An asparagine on a short strand, with backbone groups free to form hydrogen bonds, marks the binding site on this rhodanese domain-containing protein from Cimex lectularius. Around it lie a glycine-rich loop and parts of two helices. The binder is a 113-residue nanobody, and both chains are numbered sequentially. All structures and changes in binding described here are computational predictions, not measurements.

Target sequence: MSFVKTVKTIVLLSFPKKISNLAVPRVAMKSSVIKPSVYSSVFLPTRSMAEGQKTKTVAIEELLALAEKMSDPSVNALIIDVREPNEISETGIIPGGVNIPLGTVKAAMELPPDEFLSKYGKKKPDLDTKIIVSCRSGKRSTDAYQCLEKLGYTNLLNYDGGWLGYDKYKKEKCS

Starting nanobody: DVQLQASGGGSVQAGGSLRLSCVASQNIDSFDNIGWYRQVPGSQRERVALIVKDKLNYAGSVEGRFTISRDNAKNSIYLQMNNLKPEDSAVYYCRALLGRIYWGQGTQVTVSS

Predicted starting complex, target first:
Amino acid sequence: MSFVKTVKTIVLLSFPKKISNLAVPRVAMKSSVIKPSVYSSVFLPTRSMAEGQKTKTVAIEELLALAEKMSDPSVNALIIDVREPNEISETGIIPGGVNIPLGTVKAAMELPPDEFLSKYGKKKPDLDTKIIVSCRSGKRSTDAYQCLEKLGYTNLLNYDGGWLGYDKYKKEKCS
Amino acid sequence: DVQLQASGGGSVQAGGSLRLSCVASQNIDSFDNIGWYRQVPGSQRERVALIVKDKLNYAGSVEGRFTISRDNAKNSIYLQMNNLKPEDSAVYYCRALLGRIYWGQGTQVTVSS
């Protein structure tokens, strides 16, 4: 078998065609309109950088399941890696992810949709788009999560295992 | 920090051939995709040919005439352009995707009738 320069259908140009996957089932707890005061305080981000852990996290299995489905244009989701470009050049990036360095997250989300698309190769997310943030080890992604929260994004997840966790999982799976 | 260096442009008569080269700062297989776009003045850049993982993707206007290839040992991709037509005249750009889009500098291709 000559080396497999096979035609595998990974259309990176934004939208490889894969299965459409409705995200996790939405479990509505009940009417969300109860006493806003308690509800509001539970969801406000902490401003303490020393404590900086008040994020909704995601396990690697859920991240990988989503990443596999990112080729489907009906999937309303984005994976953001906030490492610096030289780190991405050295290691690669989780498939389907976009690289938006932490210090540029606010500016990136302020771009017009057409400029975001032309810079990152992905559709600019709506405020309710599922967004998973990641970095090397979880520290910068916590800061990115909080930045996005302040910008009004409401469907955020923090993959706090980062590239290190992804790479370890991938190596164990392939051995 | 991805860098791309394109070369190989020039002038040729219709029916002729040219080969473009693009040297990348890292292995070609490390990119989600890499390939060639072109632009005529006053228009947007348009896809010519891409390597997407294991798959080759061509614009319809060049299919059968252009061939994209890679050489991982040299961190390079190539565009062999045969049976060139005046409408192939453009600035050709190397473009790669790795978390964001990276562009090389353009190289001019001019095809005279």

Initially, CDR3 makes most of the contacts. Binder G99 forms a backbone-to-backbone hydrogen bond with that asparagine, target N99, and binder I101 does the same with target K119. Binder L98 rests against target I88 and I93, and binder R100 against target Y120. Outside CDR3, binder D1 and Q26 hydrogen-bond to target S89. Each step alters the best design so far, called the template, and is compared with it.

## Step 1: L98→P

The CDR3 change L98→P is predicted to be strongly deleterious. The leucine lies against target I88 and I93, and with proline no reliable binding arrangement emerges. Proline is shorter and restricts the backbone, so it may withdraw hydrophobic contact on which this template depends. The starting design is kept.

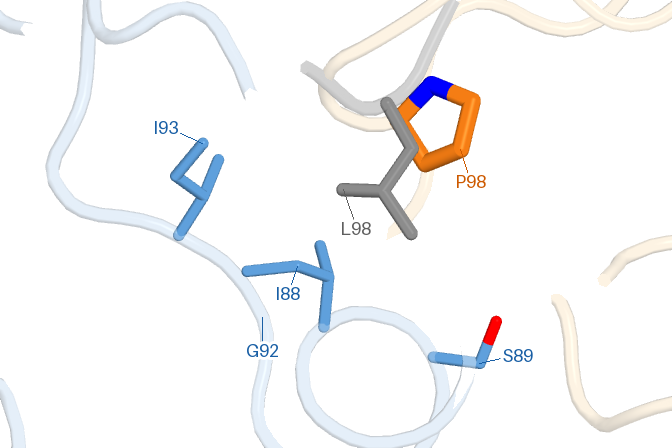
L98→P overlaid on the template pose near target I88 and I93, with the old side chain gray, the new one orange and target residues blue. In every panel, a dashed line is a polar contact in that particular model; the text counts only contacts that most of the models share.

## Step 2: D32→E/R95→Y

With D32→E in CDR1 and R95→Y in CDR3, the nanobody is expected to be a much weaker binder. Neither original residue touches the target consistently, yet the variant has no dependable pose. The contacts do not explain this, and both changes are dropped.

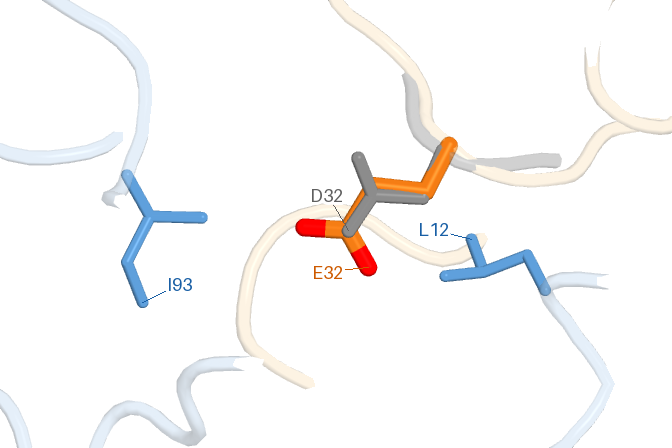
D32→E overlaid on the template pose, with target L12 and I93.

## Step 3: S30→N/D32→W/L98→P/I101→V

Combining S30→N/D32→W in CDR1 with L98→P/I101→V in CDR3 improves predicted binding. The pose shifts, and two positions that had no steady contact join the interface. Binder N30 hydrogen-bonds to the backbone of target E90 and lies against T91 and G92, while binder W32 covers target P95 and G96. A broad indole ring suits such a surface, since glycine leaves the backbone exposed. Binder K53 also reaches target P95.

In CDR3, V101 keeps the backbone bond to target K119 and trades contact with G121 for Y120. Binder P98 only grazes target I88 and I93. The new CDR1 contacts may explain why proline is now tolerated, but no single change can be credited. All four enter the template.

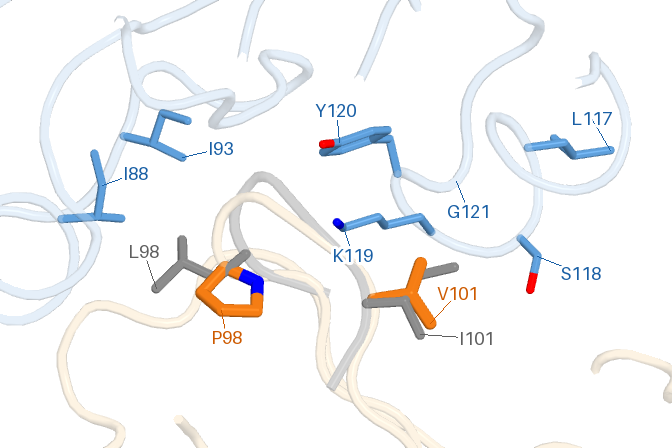
I101→V and L98→P, with target I88, I93, K119, Y120 and G121.

## Step 4: N57→S/P98→Y

For N57→S in CDR2 together with P98→Y, the predicted effect is negative. Position 57 makes no steady contact in either form. The tyrosine restores packing against target I88 and I93, but the pose moves, and binder N30 loses its contact with target T91 and G92, as does binder K53 with target P95. Filling one hydrophobic patch may therefore cost more elsewhere than it gains. The template is unchanged.

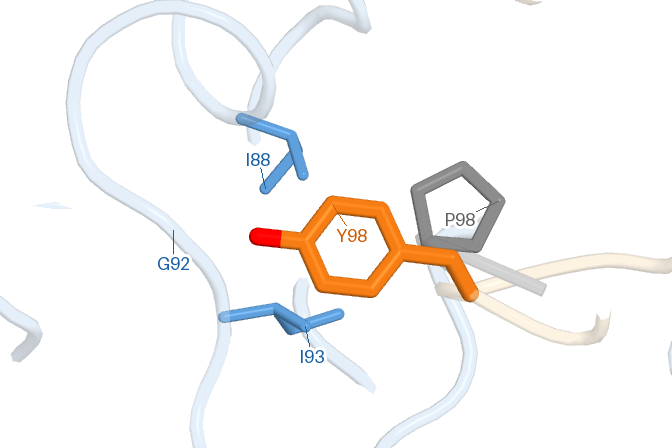
P98→Y beside target I88, G92 and I93.

## Step 5: K53→G

K53→G, in CDR2, reduces predicted binding. The lysine packs against target P95, whereas glycine makes no steady contact and the pose shifts. A side chain able to reach the nonpolar proline ring appears useful here, although added loop flexibility could also contribute. Lysine stays.

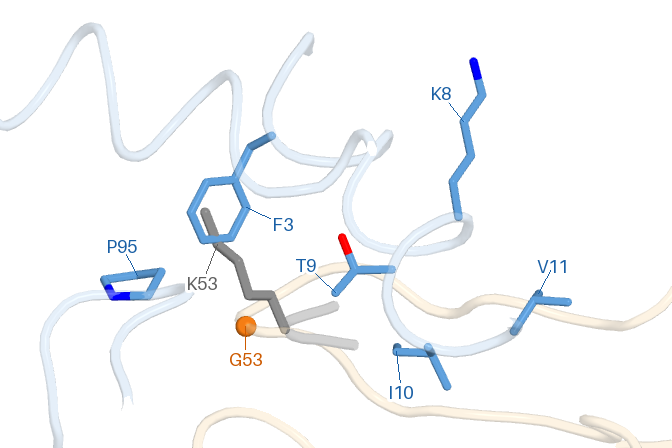
K53→G, with target P95, F3 and residues K8 to V11.

## Step 6: N57→H

N57→H is predicted to be neutral. The pose shifts, but neither asparagine nor histidine at this CDR2 position engages the target consistently, which fits the lack of effect. The template keeps asparagine.

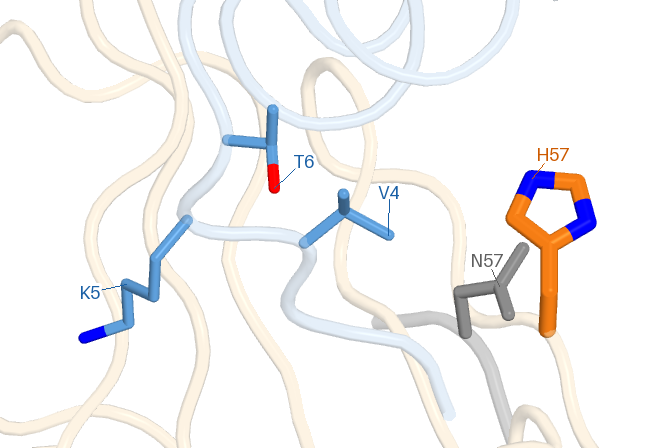
N57→H, with target V4, K5 and T6.

## Step 7: R100→Q

The CDR3 change R100→Q is predicted to be beneficial. The arginine lies against target K119 and Y120, placing its positive charge near that of the lysine. Glutamine keeps the Y120 contact, packs against target N99 and hydrogen-bonds to its backbone. The gain probably reflects both relief of charge repulsion and the added bond. Q100 is carried forward.

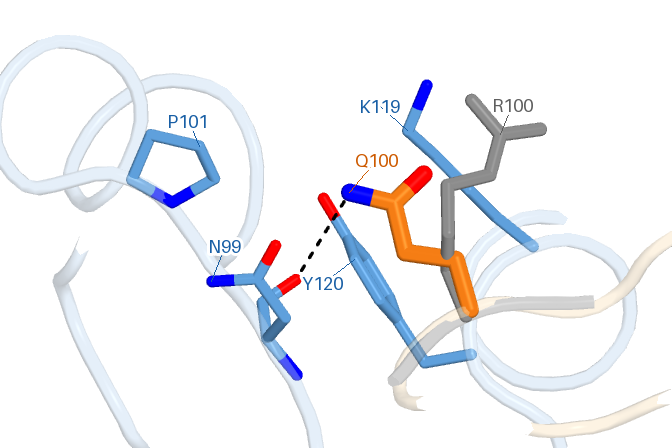
R100→Q among target N99, P101, K119 and Y120.

## Step 8: G99→Y

Predicted binding is sharply reduced by G99→Y. The glycine pairs its backbone with target N99, and the tyrosine variant finds no reliable pose. Such a close approach may leave little room for a side chain, or may require a backbone shape that glycine adopts most easily. Glycine is retained.

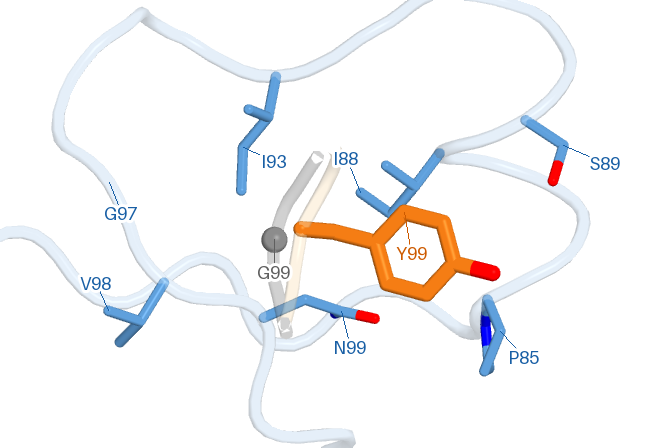
G99→Y overlaid on the template pose, near target I88, I93 and G97 to N99.

## Step 9: W32→L/P98→V/G99→A/Q100→S

The variant W32→L/P98→V/G99→A/Q100→S is expected to be a far weaker binder. No credible complex is obtained. It replaces the ring covering target P95 and G96, alters the lightly touching binder P98, adds a methyl group at the backbone pairing with target N99, and shortens the side chain that reaches target N99 and Y120. Any of these could contribute, and none is kept.

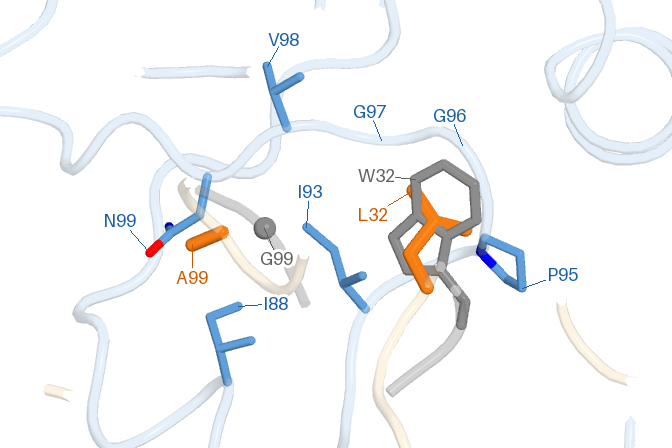
W32→L and G99→A overlaid on the template pose, with target I93 and P95 to N99.

## Step 10: K53→N/R95→L

K53→N/R95→L has a large negative predicted effect. In the current template, binder K53 touches target P95 and also hydrogen-bonds to the backbone of target A67 and E68, while binder R95 just brushes target G121. The variant has no well-defined pose. A short, polar asparagine may cover the proline poorly, or the arginine may support the nanobody's own loops, but the pair cannot be separated. The template stands.

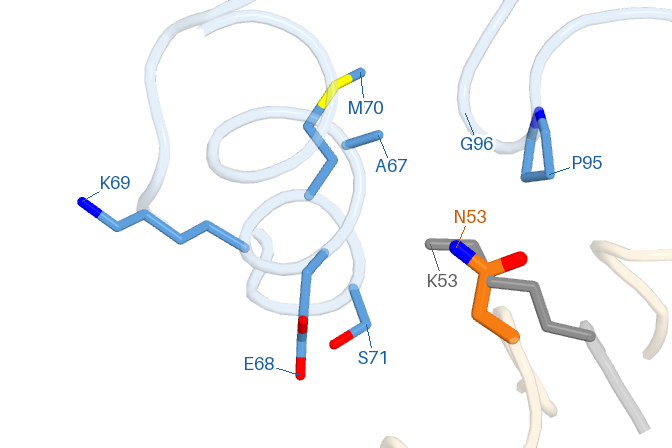
K53→N, with target A67, E68, P95 and G96.

## Step 11: W32→F/L97→F

Placing phenylalanine in both CDR1 and CDR3, W32→F/L97→F, is predicted to be highly deleterious. Binder W32 lies over target P95 and G96, and binder L97 has only marginal contact with target Y120 and G121. The variant cannot be placed with confidence. The smaller ring at 32 may cover too little surface, or the larger side chain at 97 may crowd CDR3. Both changes are discarded.

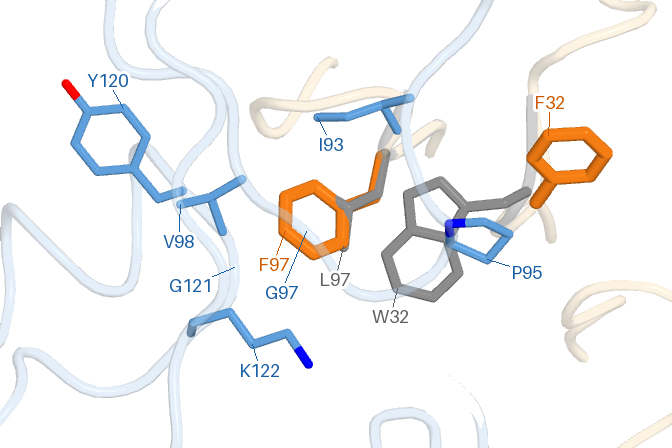
W32→F and L97→F overlaid on the template pose, with target I93, P95, Y120 and G121.

## Step 12: Q26→K/K53→Y/R95→Y/V101→L

With Q26→K/K53→Y/R95→Y/V101→L, predicted binding is greatly reduced. The changes affect the hydrogen bond from binder Q26 to target S89, the contacts of binder K53 with target A67, E68 and P95, and the fit of binder V101 against target K119 and Y120. Binder R95, which has little contact, is also replaced. No reliable pose remains to show which change matters, and the template is kept.

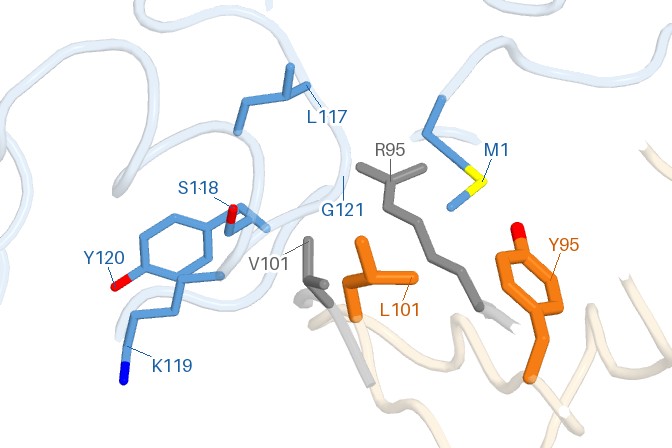
V101→L and R95→Y, with target residues L117 to G121.

## Step 13: R95→G/G99→P

The predicted effect of R95→G/G99→P, both in CDR3, is strongly negative. No convincing pose is found. Proline lacks a backbone NH and is conformationally rigid, so it probably disturbs the pairing with target N99. Losing the arginine, despite its minimal contact with target G121, may add to this. Neither change is adopted.

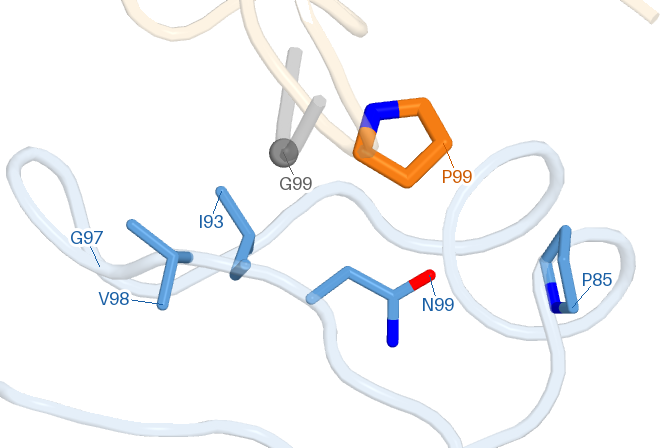
G99→P overlaid on the template pose, near target I93, V98 and N99.

## Step 14: F31→I/K53→V

F31→I in CDR1 with K53→V in CDR2 gives what is expected to be a stronger binder. Position 31 has no steady target contact before or after. Valine at 53 gives up the hydrogen bonds to target A67 and E68 but still packs against target P95. Together with step 5, this suggests that nonpolar contact with the proline matters more than those bonds, although an indirect contribution from binder I31 is possible. Both changes join the template.

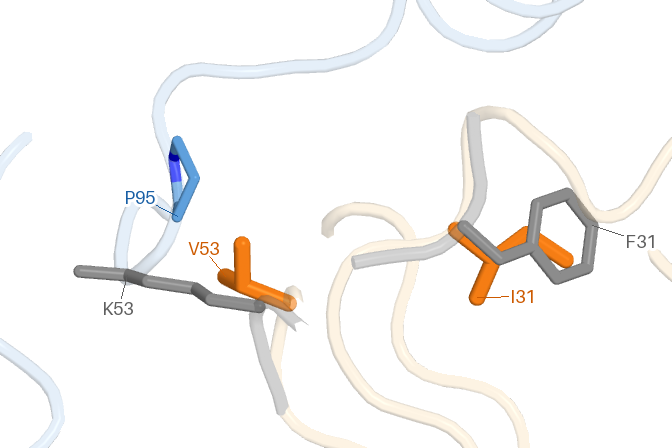
K53→V and F31→I with target P95, the earlier binder overlaid on the new pose.

## Step 15: N30→D/V52→I/D54→E/G99→N

N30→D/V52→I/D54→E/G99→N is predicted to be severely deleterious. The variant lacks a dependable pose. Binder N30 now hydrogen-bonds to the backbone of target S89 and E90, and aspartate would remove its side-chain donor while bringing negative charge near E90. Binder V52 and D54, in CDR2, have no steady contacts. Loss of binder G99 opposite target N99 could also account for the result. The template does not change.

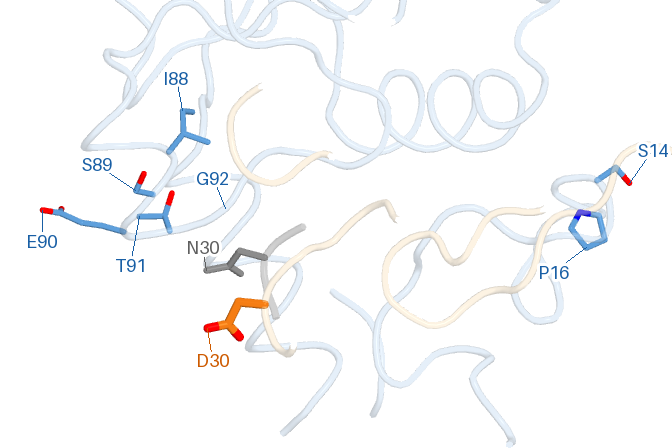
N30→D beside target residues I88 to G92.

## Step 16: L97→F/G99→T

After L97→F/G99→T, the nanobody is expected to be a much weaker binder. Binder L97 scarcely contacts target Y120, whereas binder G99 holds the backbone bond to target N99. The variant yields no trustworthy pose. A branched threonine may obstruct that pairing, though the phenylalanine cannot be excluded as a cause. Both are left out.

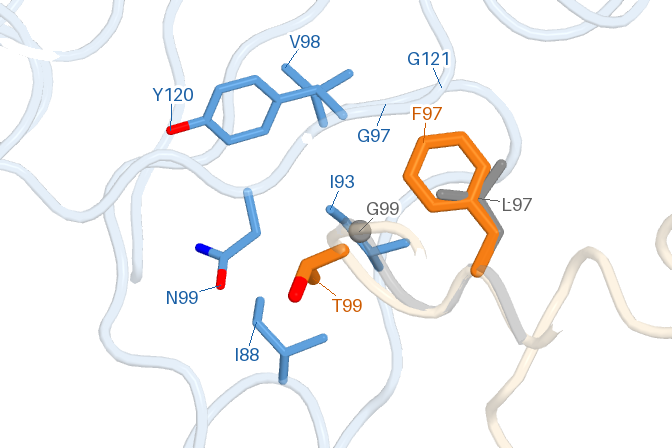
L97→F and G99→T overlaid on the template pose, with target I93, N99, Y120 and G121.

## What the predictions favor

The best design is that of step 14, carrying S30→N/F31→I/D32→W/K53→V/L98→P/R100→Q/I101→V. Its interface is modelled with confidence, and it is expected to be a much stronger binder than the starting nanobody.

Final nanobody: DVQLQASGGGSVQAGGSLRLSCVASQNIDNIWNIGWYRQVPGSQRERVALIVVDKLNYAGSVEGRFTISRDNAKNSIYLQMNNLKPEDSAVYYCRALPGQVYWGQGTQVTVSS

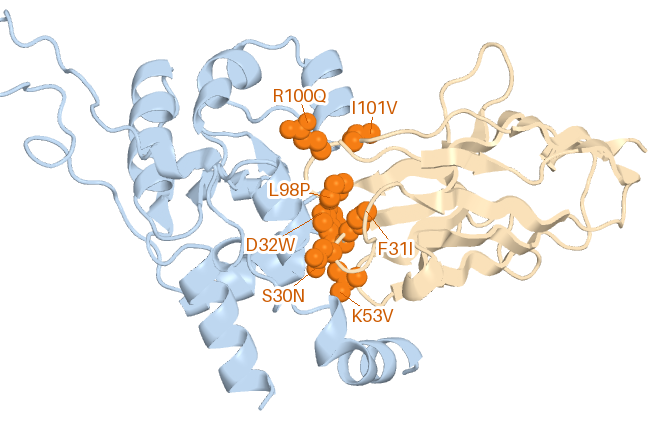
The final complex, with the target pale blue, the binder pale orange and side chains that differ from the start as orange spheres.

The predictions favor a CDR3 that bonds to the target's backbone at N99 and K119. Binder position 99 is best left as glycine: every variant replacing it loses a reliable pose, although only tyrosine is tested alone. Position 100 suits a neutral hydrogen-bonding side chain such as glutamine, which reaches target N99 and Y120. At 101, valine fits against target K119 and Y120 while its backbone supplies the bond.

The target loop is best covered by an asparagine at binder 30, bonding to the backbone of target S89 and E90, a broad tryptophan at 32 over target I93, P95 and G96, and a compact nonpolar valine at 53 against target P95. These three residues arrive alongside other changes, so their individual contributions are inferred.

The predictions argue against positive charge beside target K119, removal of the side chain at binder 53 and, less certainly, bulk at binder 98 that displaces the loop contacts. Binder R95 and L97 also warrant caution: they make little contact, yet every combination that alters either is predicted to bind far more weakly.